The starting design is a 122-residue nanobody set against acetolactate synthase from Donghicola, with its CDR3 loop lying along one of the target's strands. Every structure and binding outcome here is a computed prediction, not a measurement.

The target sequence: MSVVRISVFVALFGAATTAAGQEGAPTVPSGLDLSLQEVILENLPDGKVQARYRYLAPDLADAGYDRVAGDFPALCDQYALPELTGQGHDVAHIILSMSDRPVVFGDSDPEAVQFFEAFSVTDATCVWEAF

The starting nanobody: QVQLVESGGGSAQPGGSLRLSCAVSGSIDRILFLGWFRQAPGKQRELVARILRDDNPANYADSVKGRFTISRDNGWNTVYLQSNSLKPEDSAVYYCNVLTRNDDGSGLDDYWGQGTQVTVSS

The two are predicted to dock like this:
Amino acid sequence: MSVVRISVFVALFGAATTAAGQEGAPTVPSGLDLSLQEVILENLPDGKVQARYRYLAPDLADAGYDRVAGDFPALCDQYALPELTGQGHDVAHIILSMSDRPVVFGDSDPEAVQFFEAFSVTDATCVWEAF
Amino acid sequence: QVQLVESGGGSAQPGGSLRLSCAVSGSIDRILFLGWFRQAPGKQRELVARILRDDNPANYADSVKGRFTISRDNGWNTVYLQSNSLKPEDSAVYYCNVLTRNDDGSGLDDYWGQGTQVTVSS
Repeated sequence: MSVVRISVFVALFGAATTAAGQEGAPTVPSGLDLSLQEVILENLPDGKVQARYRYLAPDLADAGYDRVAGDFPALCDQYALPELTGQGHDVAHIILSMSDRPVVFGDSDPEAVQFFEAFSVTDATCVWEAF
Repeated sequence: QVQLVESGGGSAQPGGSLRLSCAVSGSIDRILFLGWFRQAPGKQRELVARILRDDNPANYADSVKGRFTISRDNGWNTVYLQSNSLKPEDSAVYYCNVLTRNDDGSGLDDYWGQGTQVTVSS
């Protein structure tokens, strides 16, 4: 069941980036409680990477997208990009997600509330992707 | 809403070929990218091939470069993965993935299919 998946593998590997040390919650403009579930790195041509930072936000459904939209650039510029750069990665894109409950990467959970945003990295700055 | 349905998986001998298809239905006007991922037992799901909207050459994992080709139809209704020169290490469940701007403009939606098994005999 979902609980087992939550604890099993992300927690055991929380170490993966525990740079954040951690269980520390990032501070975002909306004030929403967030915690990092996992980081996924995907290799791209020319030695670049795309990263996915997947956050849990239990109160996300109540907050709604309009309240948290500004959190995404803050997470990208203040947490994700600095961490990746500090690890020596040449970052092309960062995809950020928030979910009100744990969802395994690649799963579809119609009961989960999730928001995603994507950024390009230009001049060491996150630029919101325009479509 | 977008729905993805994979097909074309199955068994193959080493050196064989399979053509995977992903039928894409729903609101697809604002696709950021389409991709194929795969996951073998006990391994993390990994990118195999990816196409960006309006853009340039597809990206391929090093392990499949030269052997696999991703493509799509003009309407983005079907995405293909032509998998040639198959090897036992290509055995995995293959998943189609689409990232698109949602209908009301609030964020992106990340869609996955249910997967199709590819098994290459060892």

Residues are numbered sequentially along each chain, not by an antibody scheme. In CDR3, Leu108 pairs backbone to backbone with target Phe116, and Arg101 forms a salt bridge with target Glu117. The framework's Phe37, Arg45 and Trp112 gather around target Phe105, while CDR1 reaches target Phe131 and CDR2 meets target Leu44, Pro45 and Gln50. Each round makes substitutions in the best nanobody so far, called the reference, and is judged against it.

The first round changes arginine 30 to leucine in CDR1, arginine 53 to glycine in CDR2 and leucine 108 to methionine. Both arginines graze target Phe131, while Leu108 rests against Phe116, Glu117, Ala118 and Phe131. Does the variant hold on more tightly? Seemingly not; its predicted grip loosens. Met108 keeps the backbone bond but loses target Ala118 and Phe131, and the other two positions make no lasting contact. Any of these losses could contribute.

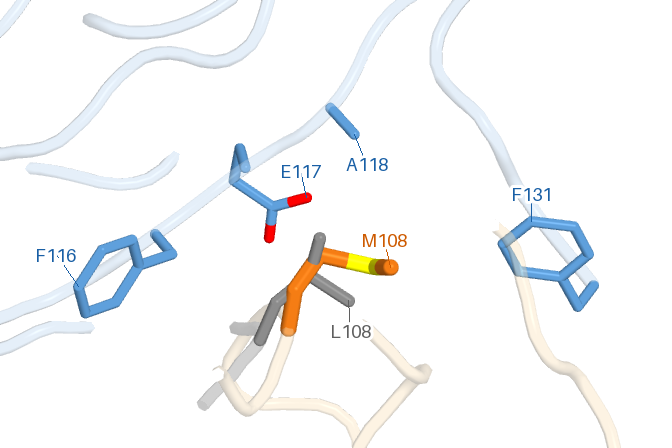
Leucine 108 to methionine, with the old side chain in gray, the new one in orange, and target Phe116, Glu117, Ala118 and Phe131 in blue. Here and below, any dashes link polar atoms that lie close in one sampled model; the text counts only contacts that most of the models share.

Ser106 in CDR3 leans on target Tyr65. Does predicted binding drop on changing serine 106 to threonine? No, it stays level, and the reference stands. Threonine meets the same ring, and its extra methyl group apparently adds little.

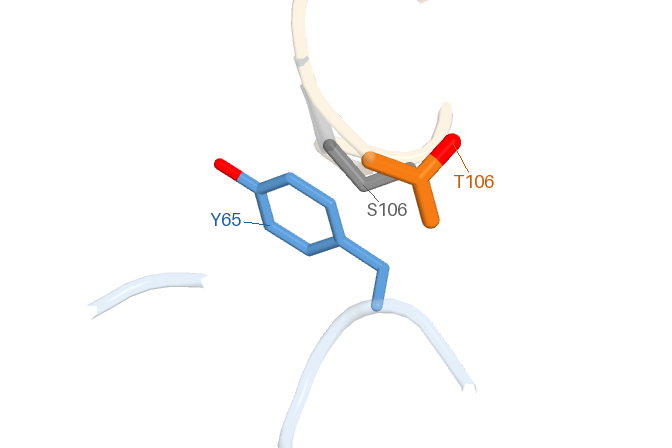
Serine 106 to threonine, beside target Tyr65.

Next come leucine 99 to tyrosine, glycine 107 to phenylalanine and aspartate 110 to glutamate, all in CDR3. Leu99 brushes target Ile95, Gly107 skims target Tyr65, Phe116 and Glu117, and Asp110 lies against target Phe116. Is predicted binding better or worse? Better, and this becomes the reference. Tyr99 hydrogen-bonds to target Arg52 and presses against it, Ile95 and Phe116. Phe107 settles against target Tyr65 and Phe115, while Glu110 keeps the aspartate's contact. The new rings plausibly cover hydrophobic surface that was underused, though this round cannot divide the credit.

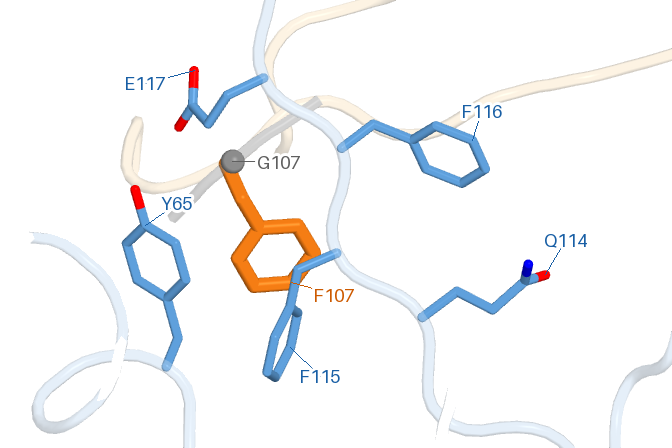
Glycine 107 to phenylalanine, with target Tyr65 and Gln114 through Glu117.

Phe33 in CDR1 touches target Ile95, Tyr99 bonds to target Arg52, and Ser106 meets target Tyr65. Do phenylalanine 33 to asparagine, tyrosine 99 to phenylalanine and serine 106 to arginine tighten the hold? Seemingly not; the modelled grip stays similar, and none is kept. Asn33 only grazes target Phe131, and Phe99 keeps its packing without the hydrogen bond. Arg106 gains a salt bridge to target Asp66, and the binder's Arg50 gains one to target Glu42 while nearing the like charge of target Arg52. Gains and losses may cancel.

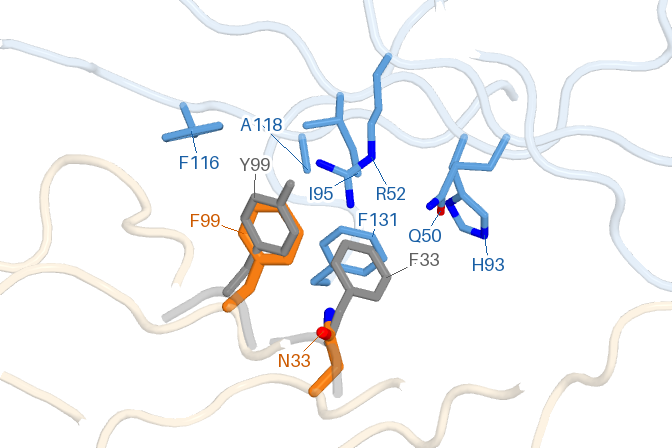
Tyrosine 99 to phenylalanine and phenylalanine 33 to asparagine, near target Arg52, Ile95, Phe116 and Phe131.

Leu32 in CDR1 sits against target Phe131, Tyr99 against target Arg52, Ile95 and Phe116, and Phe107 against target Tyr65 and Phe115. Does binding fall with leucine 32 to histidine, tyrosine 99 to phenylalanine and phenylalanine 107 to isoleucine? Yes, it is predicted to fall sharply. His32 shifts to target Glu129 and Ala130, Phe99 loses target Arg52, and Ile107 loses target Phe115. Since Phe99 was tolerated in the previous combination, suspicion leans toward the other two.

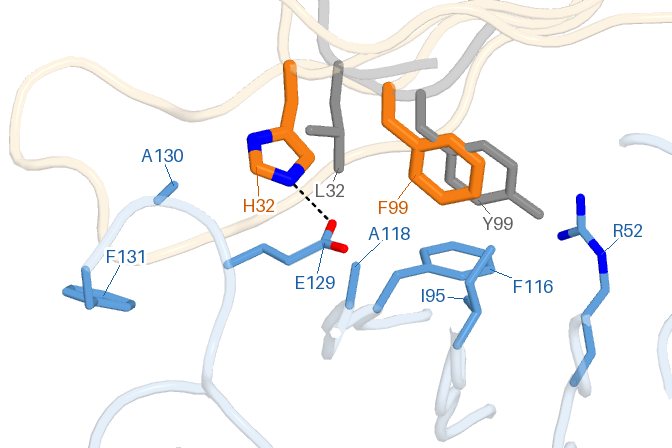
Tyrosine 99 to phenylalanine and leucine 32 to histidine, near target Arg52, Ile95, Phe116, Glu129 and Phe131.

Arg50 in CDR2 hydrogen-bonds to target Gln50, while Tyr99 and Glu110 share target Phe116. Where do arginine 50 to tyrosine, tyrosine 99 to leucine and glutamate 110 to leucine leave predicted binding? Far worse. The variant cannot be placed reliably on the target, so there are no contacts to explain the drop.

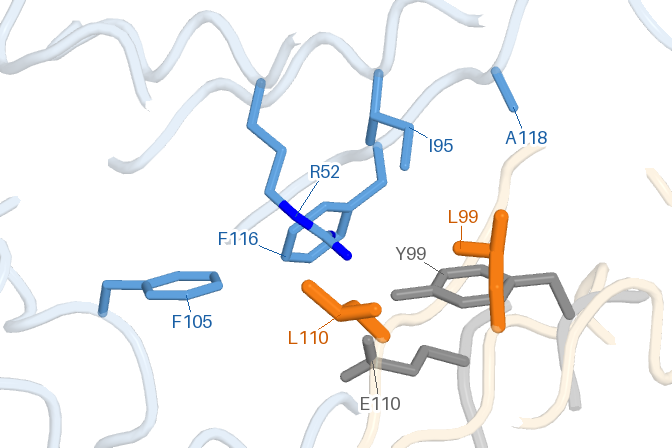
Glutamate 110 to leucine and tyrosine 99 to leucine, with target Arg52, Ile95, Phe105 and Phe116.

Asn59 in CDR2 rests on target Leu44 and Pro45. Does changing asparagine 59 to isoleucine give a firmer grip? Apparently not; the prediction is similar, and the reference stays. Ile59 touches only Leu44, and the binder's Phe37 loses a contact with target Glu42, so the greasier side chain seems to buy nothing.

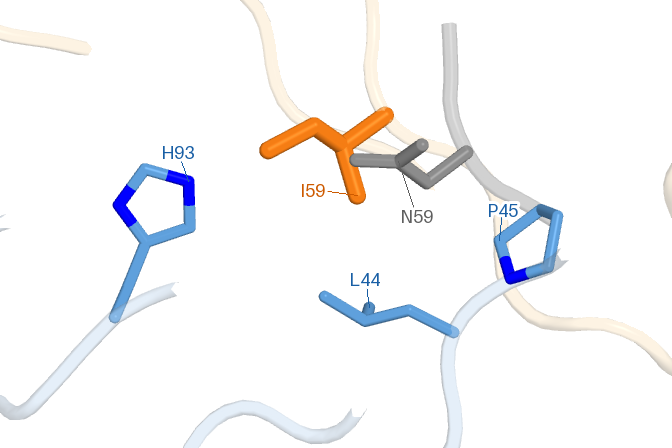
Asparagine 59 to isoleucine, with target Leu44, Pro45 and His93.

Asp109 in CDR3 has no consistent partner on the target. Does binding go down on changing aspartate 109 to glutamate? No, it is predicted to go up, and the substitution joins the reference. The longer side chain just reaches target Phe116, a touch too light to explain the gain.

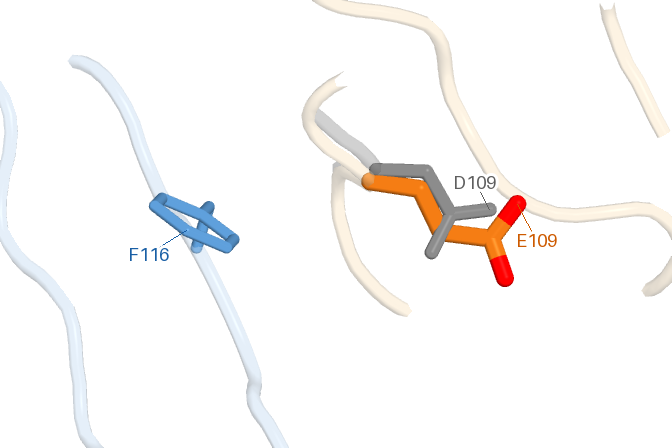
Aspartate 109 to glutamate, beside target Phe116.

Its neighbour Glu110 lies against target Phe116. Does changing glutamate 110 to tryptophan help or hurt? It hurts predicted binding badly. The nanobody adopts a different pose, with Trp110 against target Glu129 and Phe131 and hydrogen-bonded to the backbone of Ala130. The original arrangement may not accommodate such a large ring.

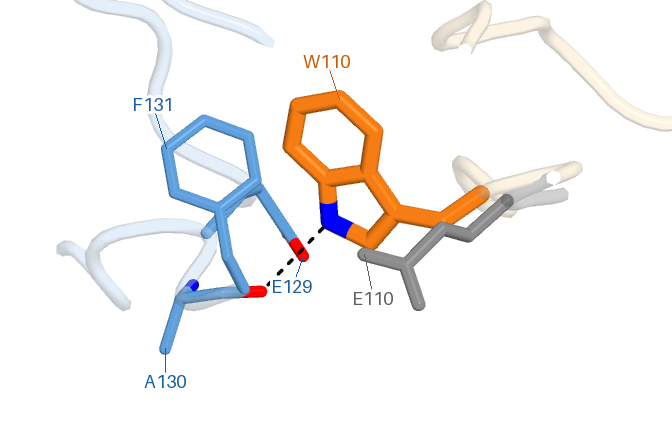
Glutamate 110 to tryptophan, with the old binder laid onto the new pose by target Glu129, Ala130 and Phe131.

Phe33 contacts target Ile95, Phe107 contacts target Tyr65 and Phe115, and Glu109 brushes target Phe116. Is the hold tighter with phenylalanine 33 to methionine, phenylalanine 107 to glycine and glutamate 109 to aspartate? Seemingly not; the computed grip loosens. Met33 keeps its partner, but Gly107 only skims the surface and Asp109 loses touch. Undoing two substitutions from earlier gains is the likely cost.

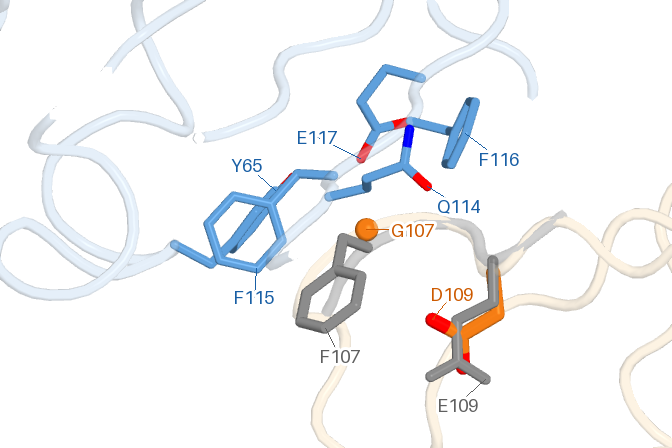
Phenylalanine 107 to glycine and glutamate 109 to aspartate, with target Tyr65, Phe115 and Phe116.

Leu108 pairs with target Phe116, flanked by Phe107 on target Tyr65 and Phe115 and by the lightly engaged Glu109. Does predicted binding decline with phenylalanine 107 to isoleucine, leucine 108 to tryptophan and glutamate 109 to isoleucine? Yes, steeply. No dependable pose emerges. Rewriting this stretch may disrupt the strand pairing, but there are no contacts to confirm it.

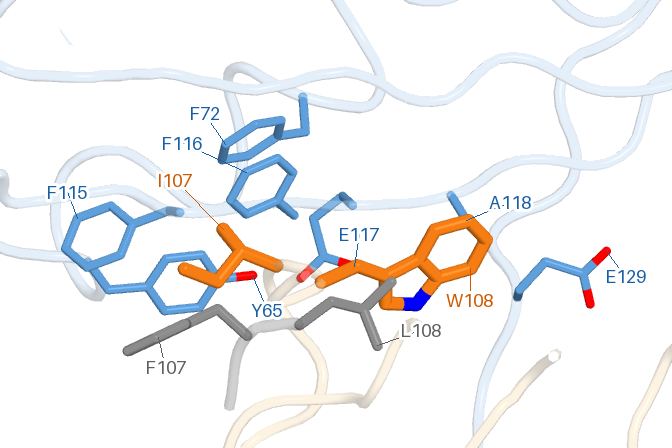
Leucine 108 to tryptophan and phenylalanine 107 to isoleucine, laid onto the earlier pose by target Tyr65, Phe115, Phe116 and Ala118.

Tyr99 bonds to target Arg52, Ser106 touches target Tyr65, and Leu108 lies along target Phe116 through Ala118. Is binding better or worse with tyrosine 99 to threonine, serine 106 to threonine and leucine 108 to proline? Much worse, by prediction. The pose changes: Thr99 disengages, Thr106 grazes target His93 and Ser120, and Pro108 meets target His93 and Glu129. Proline lacks the backbone NH used in strand pairing, making it a natural suspect alongside the missing tyrosine ring.

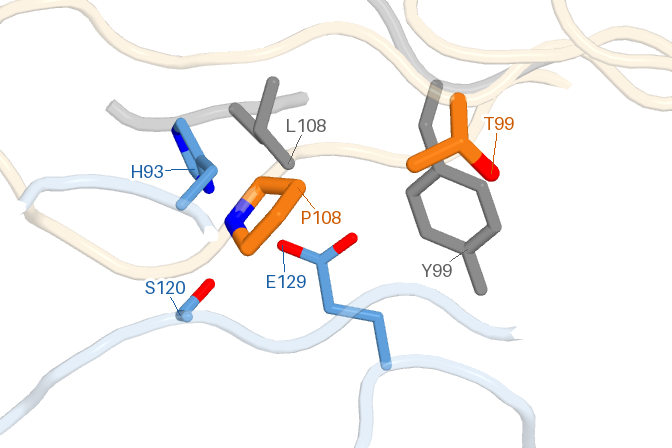
Leucine 108 to proline and tyrosine 99 to threonine, with the old binder laid onto the new pose by target His93, Ser120 and Glu129.

Does changing glutamate 110 to aspartate, where the binder touches target Phe116, strengthen the hold? Seemingly not; the predicted grip loosens greatly. The pose shifts and Asp110 finds no steady partner. The charge is unchanged, so reach probably matters. Aspartate did contact Phe116 in the starting design, which suggests that the preferred length depends on the surrounding loop.

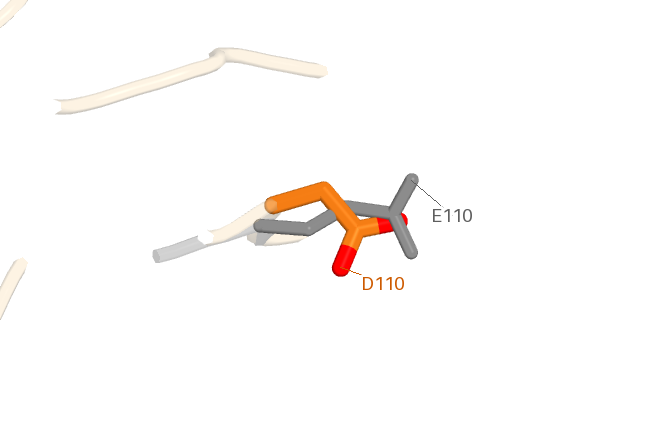
Glutamate 110 to aspartate, with the old binder laid onto the new pose and no target residue near enough to draw.

Leu32 touches target Glu129 and Phe131, Asn59 target Leu44 and Pro45, and Phe107 target Tyr65 and Phe115. Does binding weaken with leucine 32 to glutamine, asparagine 59 to aspartate and phenylalanine 107 to alanine? Yes, the predicted loss is large. Gln32 retains only Phe131, Asp59 merely brushes the target, and Ala107 keeps both partners with far less surface. Elsewhere, Arg50 bonds to target His93 and Tyr99 loses target Ile95. Thinner hydrophobic packing is a plausible cause.

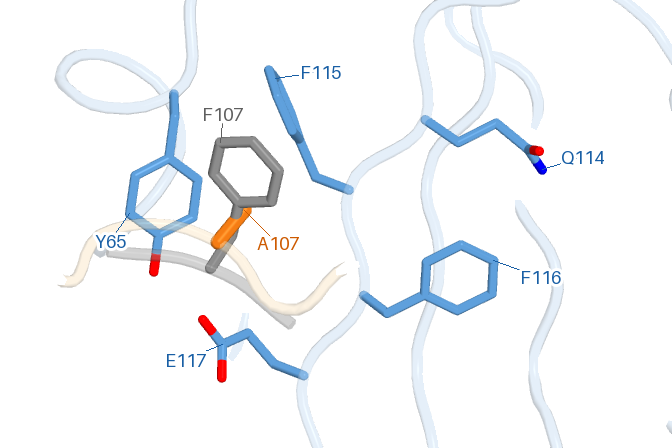
Phenylalanine 107 to alanine, with target Tyr65 and Gln114 through Glu117.

Arg101 makes a salt bridge to target Glu117 and a hydrogen bond to the backbone of target Glu129. Does changing arginine 101 to tyrosine leave predicted binding better or worse? Far worse. In an altered pose, Tyr101 bonds to target Gln50 and rests on target His93. The arginine's polar contacts probably help hold the nanobody in register.

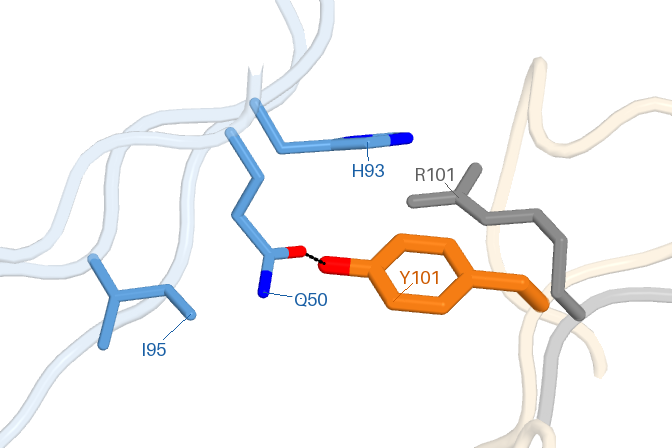
Arginine 101 to tyrosine, with the old binder laid onto the new pose by target Gln50, His93 and Ile95.

Ile31 in CDR1 has no regular target contact, Asn59 meets target Leu44 and Pro45, and Leu108 spans target Phe116 through Ala118. Do isoleucine 31 to methionine, asparagine 59 to leucine and leucine 108 to tyrosine improve the grip? Apparently not; the modelled hold is much weaker. Met31 stays unengaged, Leu59 keeps only Pro45, and Tyr108 retains the backbone bond but loses Ala118, as methionine did. Glu110 gains a salt bridge to target Arg52, yet the framework's Phe37 and Leu47 lose target Phe105 and Glu42, respectively. The lost packing may outweigh the new charge pair.

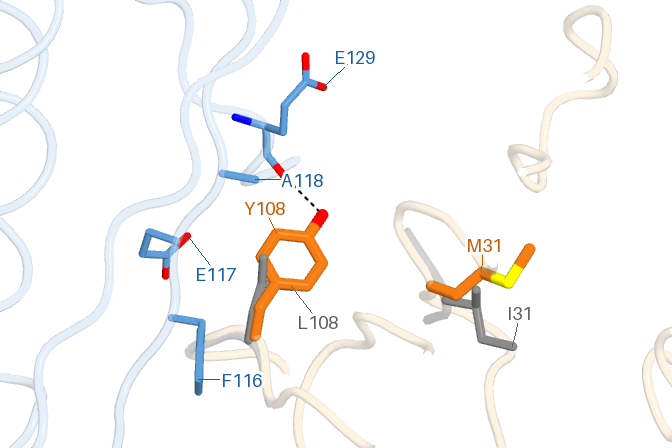
Leucine 108 to tyrosine and isoleucine 31 to methionine, with target Phe116, Glu117, Ala118 and Glu129.

Phe33 sits on target Ile95 and Ser106 on target Tyr65, while Asp55 in CDR2 has no stable partner. Does predicted binding slip with phenylalanine 33 to methionine, aspartate 55 to glutamate and serine 106 to asparagine? No, it holds level, and the reference is unchanged. The contacts stay the same, suggesting some tolerance at these positions.

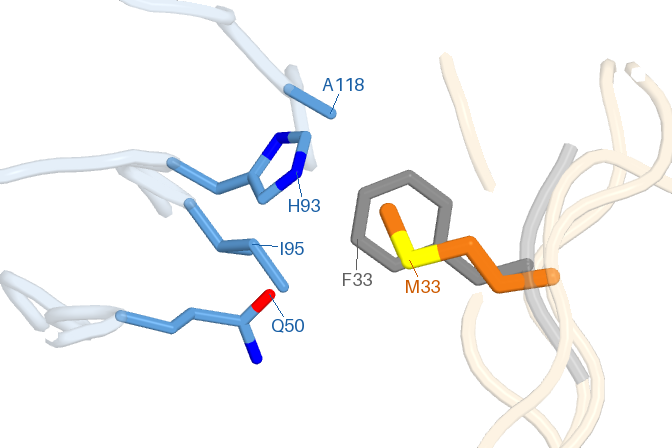
Phenylalanine 33 to methionine, with target Gln50, His93, Ile95 and Ala118.

In CDR2, Arg50 bonds to target Gln50, Leu52 grazes target His93, and Asn59 rests on target Leu44 and Pro45. Is binding better or worse with arginine 50 to isoleucine, leucine 52 to tyrosine and asparagine 59 to isoleucine? It is predicted to be better, and all three are kept. Ile50 only brushes Gln50 and Ile59 holds Leu44, while Tyr52 hydrogen-bonds to target His93 and lies against target Phe131. The binder's Phe33 also gains Phe131, and its Phe37 reaches target Arg52. Tyr52 is an appealing explanation, since Ile59 alone made little difference earlier, but no variant isolates it.

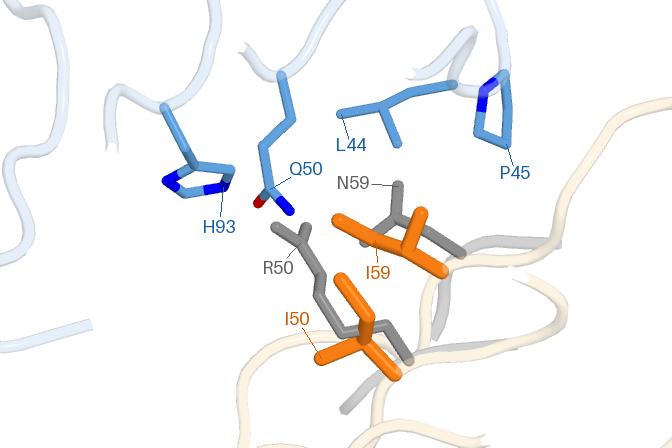
Asparagine 59 to isoleucine and arginine 50 to isoleucine, with target Leu44, Pro45, Gln50 and His93.

That variant is the best overall. It carries Ile50, Tyr52, Ile59, Tyr99, Phe107, Glu109 and Glu110, has a confidently modelled interface, and is predicted to bind far better than the start.

Its sequence: QVQLVESGGGSAQPGGSLRLSCAVSGSIDRILFLGWFRQAPGKQRELVAIIYRDDNPAIYADSVKGRFTISRDNGWNTVYLQSNSLKPEDSAVYYCNVYTRNDDGSFLEEYWGQGTQVTVSS

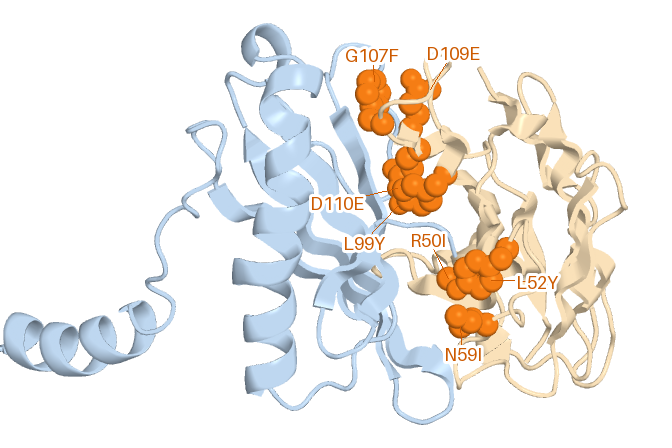
The final complex, with the target in pale blue, the binder in pale orange and the side chains that differ from the start as orange spheres.

Against this target, the predictions favor a CDR3 that pairs with the strand at target Phe116, with leucine at binder position 108 covering target Ala118. They favor arginine at 101 opposite target Glu117, and glutamate over aspartate at 109 and 110. Aromatic rings feature in the improved combinations: phenylalanine at 107 against target Tyr65 and Phe115, and tyrosines at 99 and 52, which pack while hydrogen-bonding to target Arg52 and His93. The framework's Phe37, Arg45 and Trp112 complete the interface around target Phe105.

Binder positions 33, 55, 59 and 106 look more forgiving. The predictions argue against trading Arg101 for tyrosine, or Glu110 for something shorter or much bulkier. On the evidence of combined substitutions, they also discourage shrinking Phe107, making Leu32 polar, or replacing Leu108 with methionine, proline or a large ring.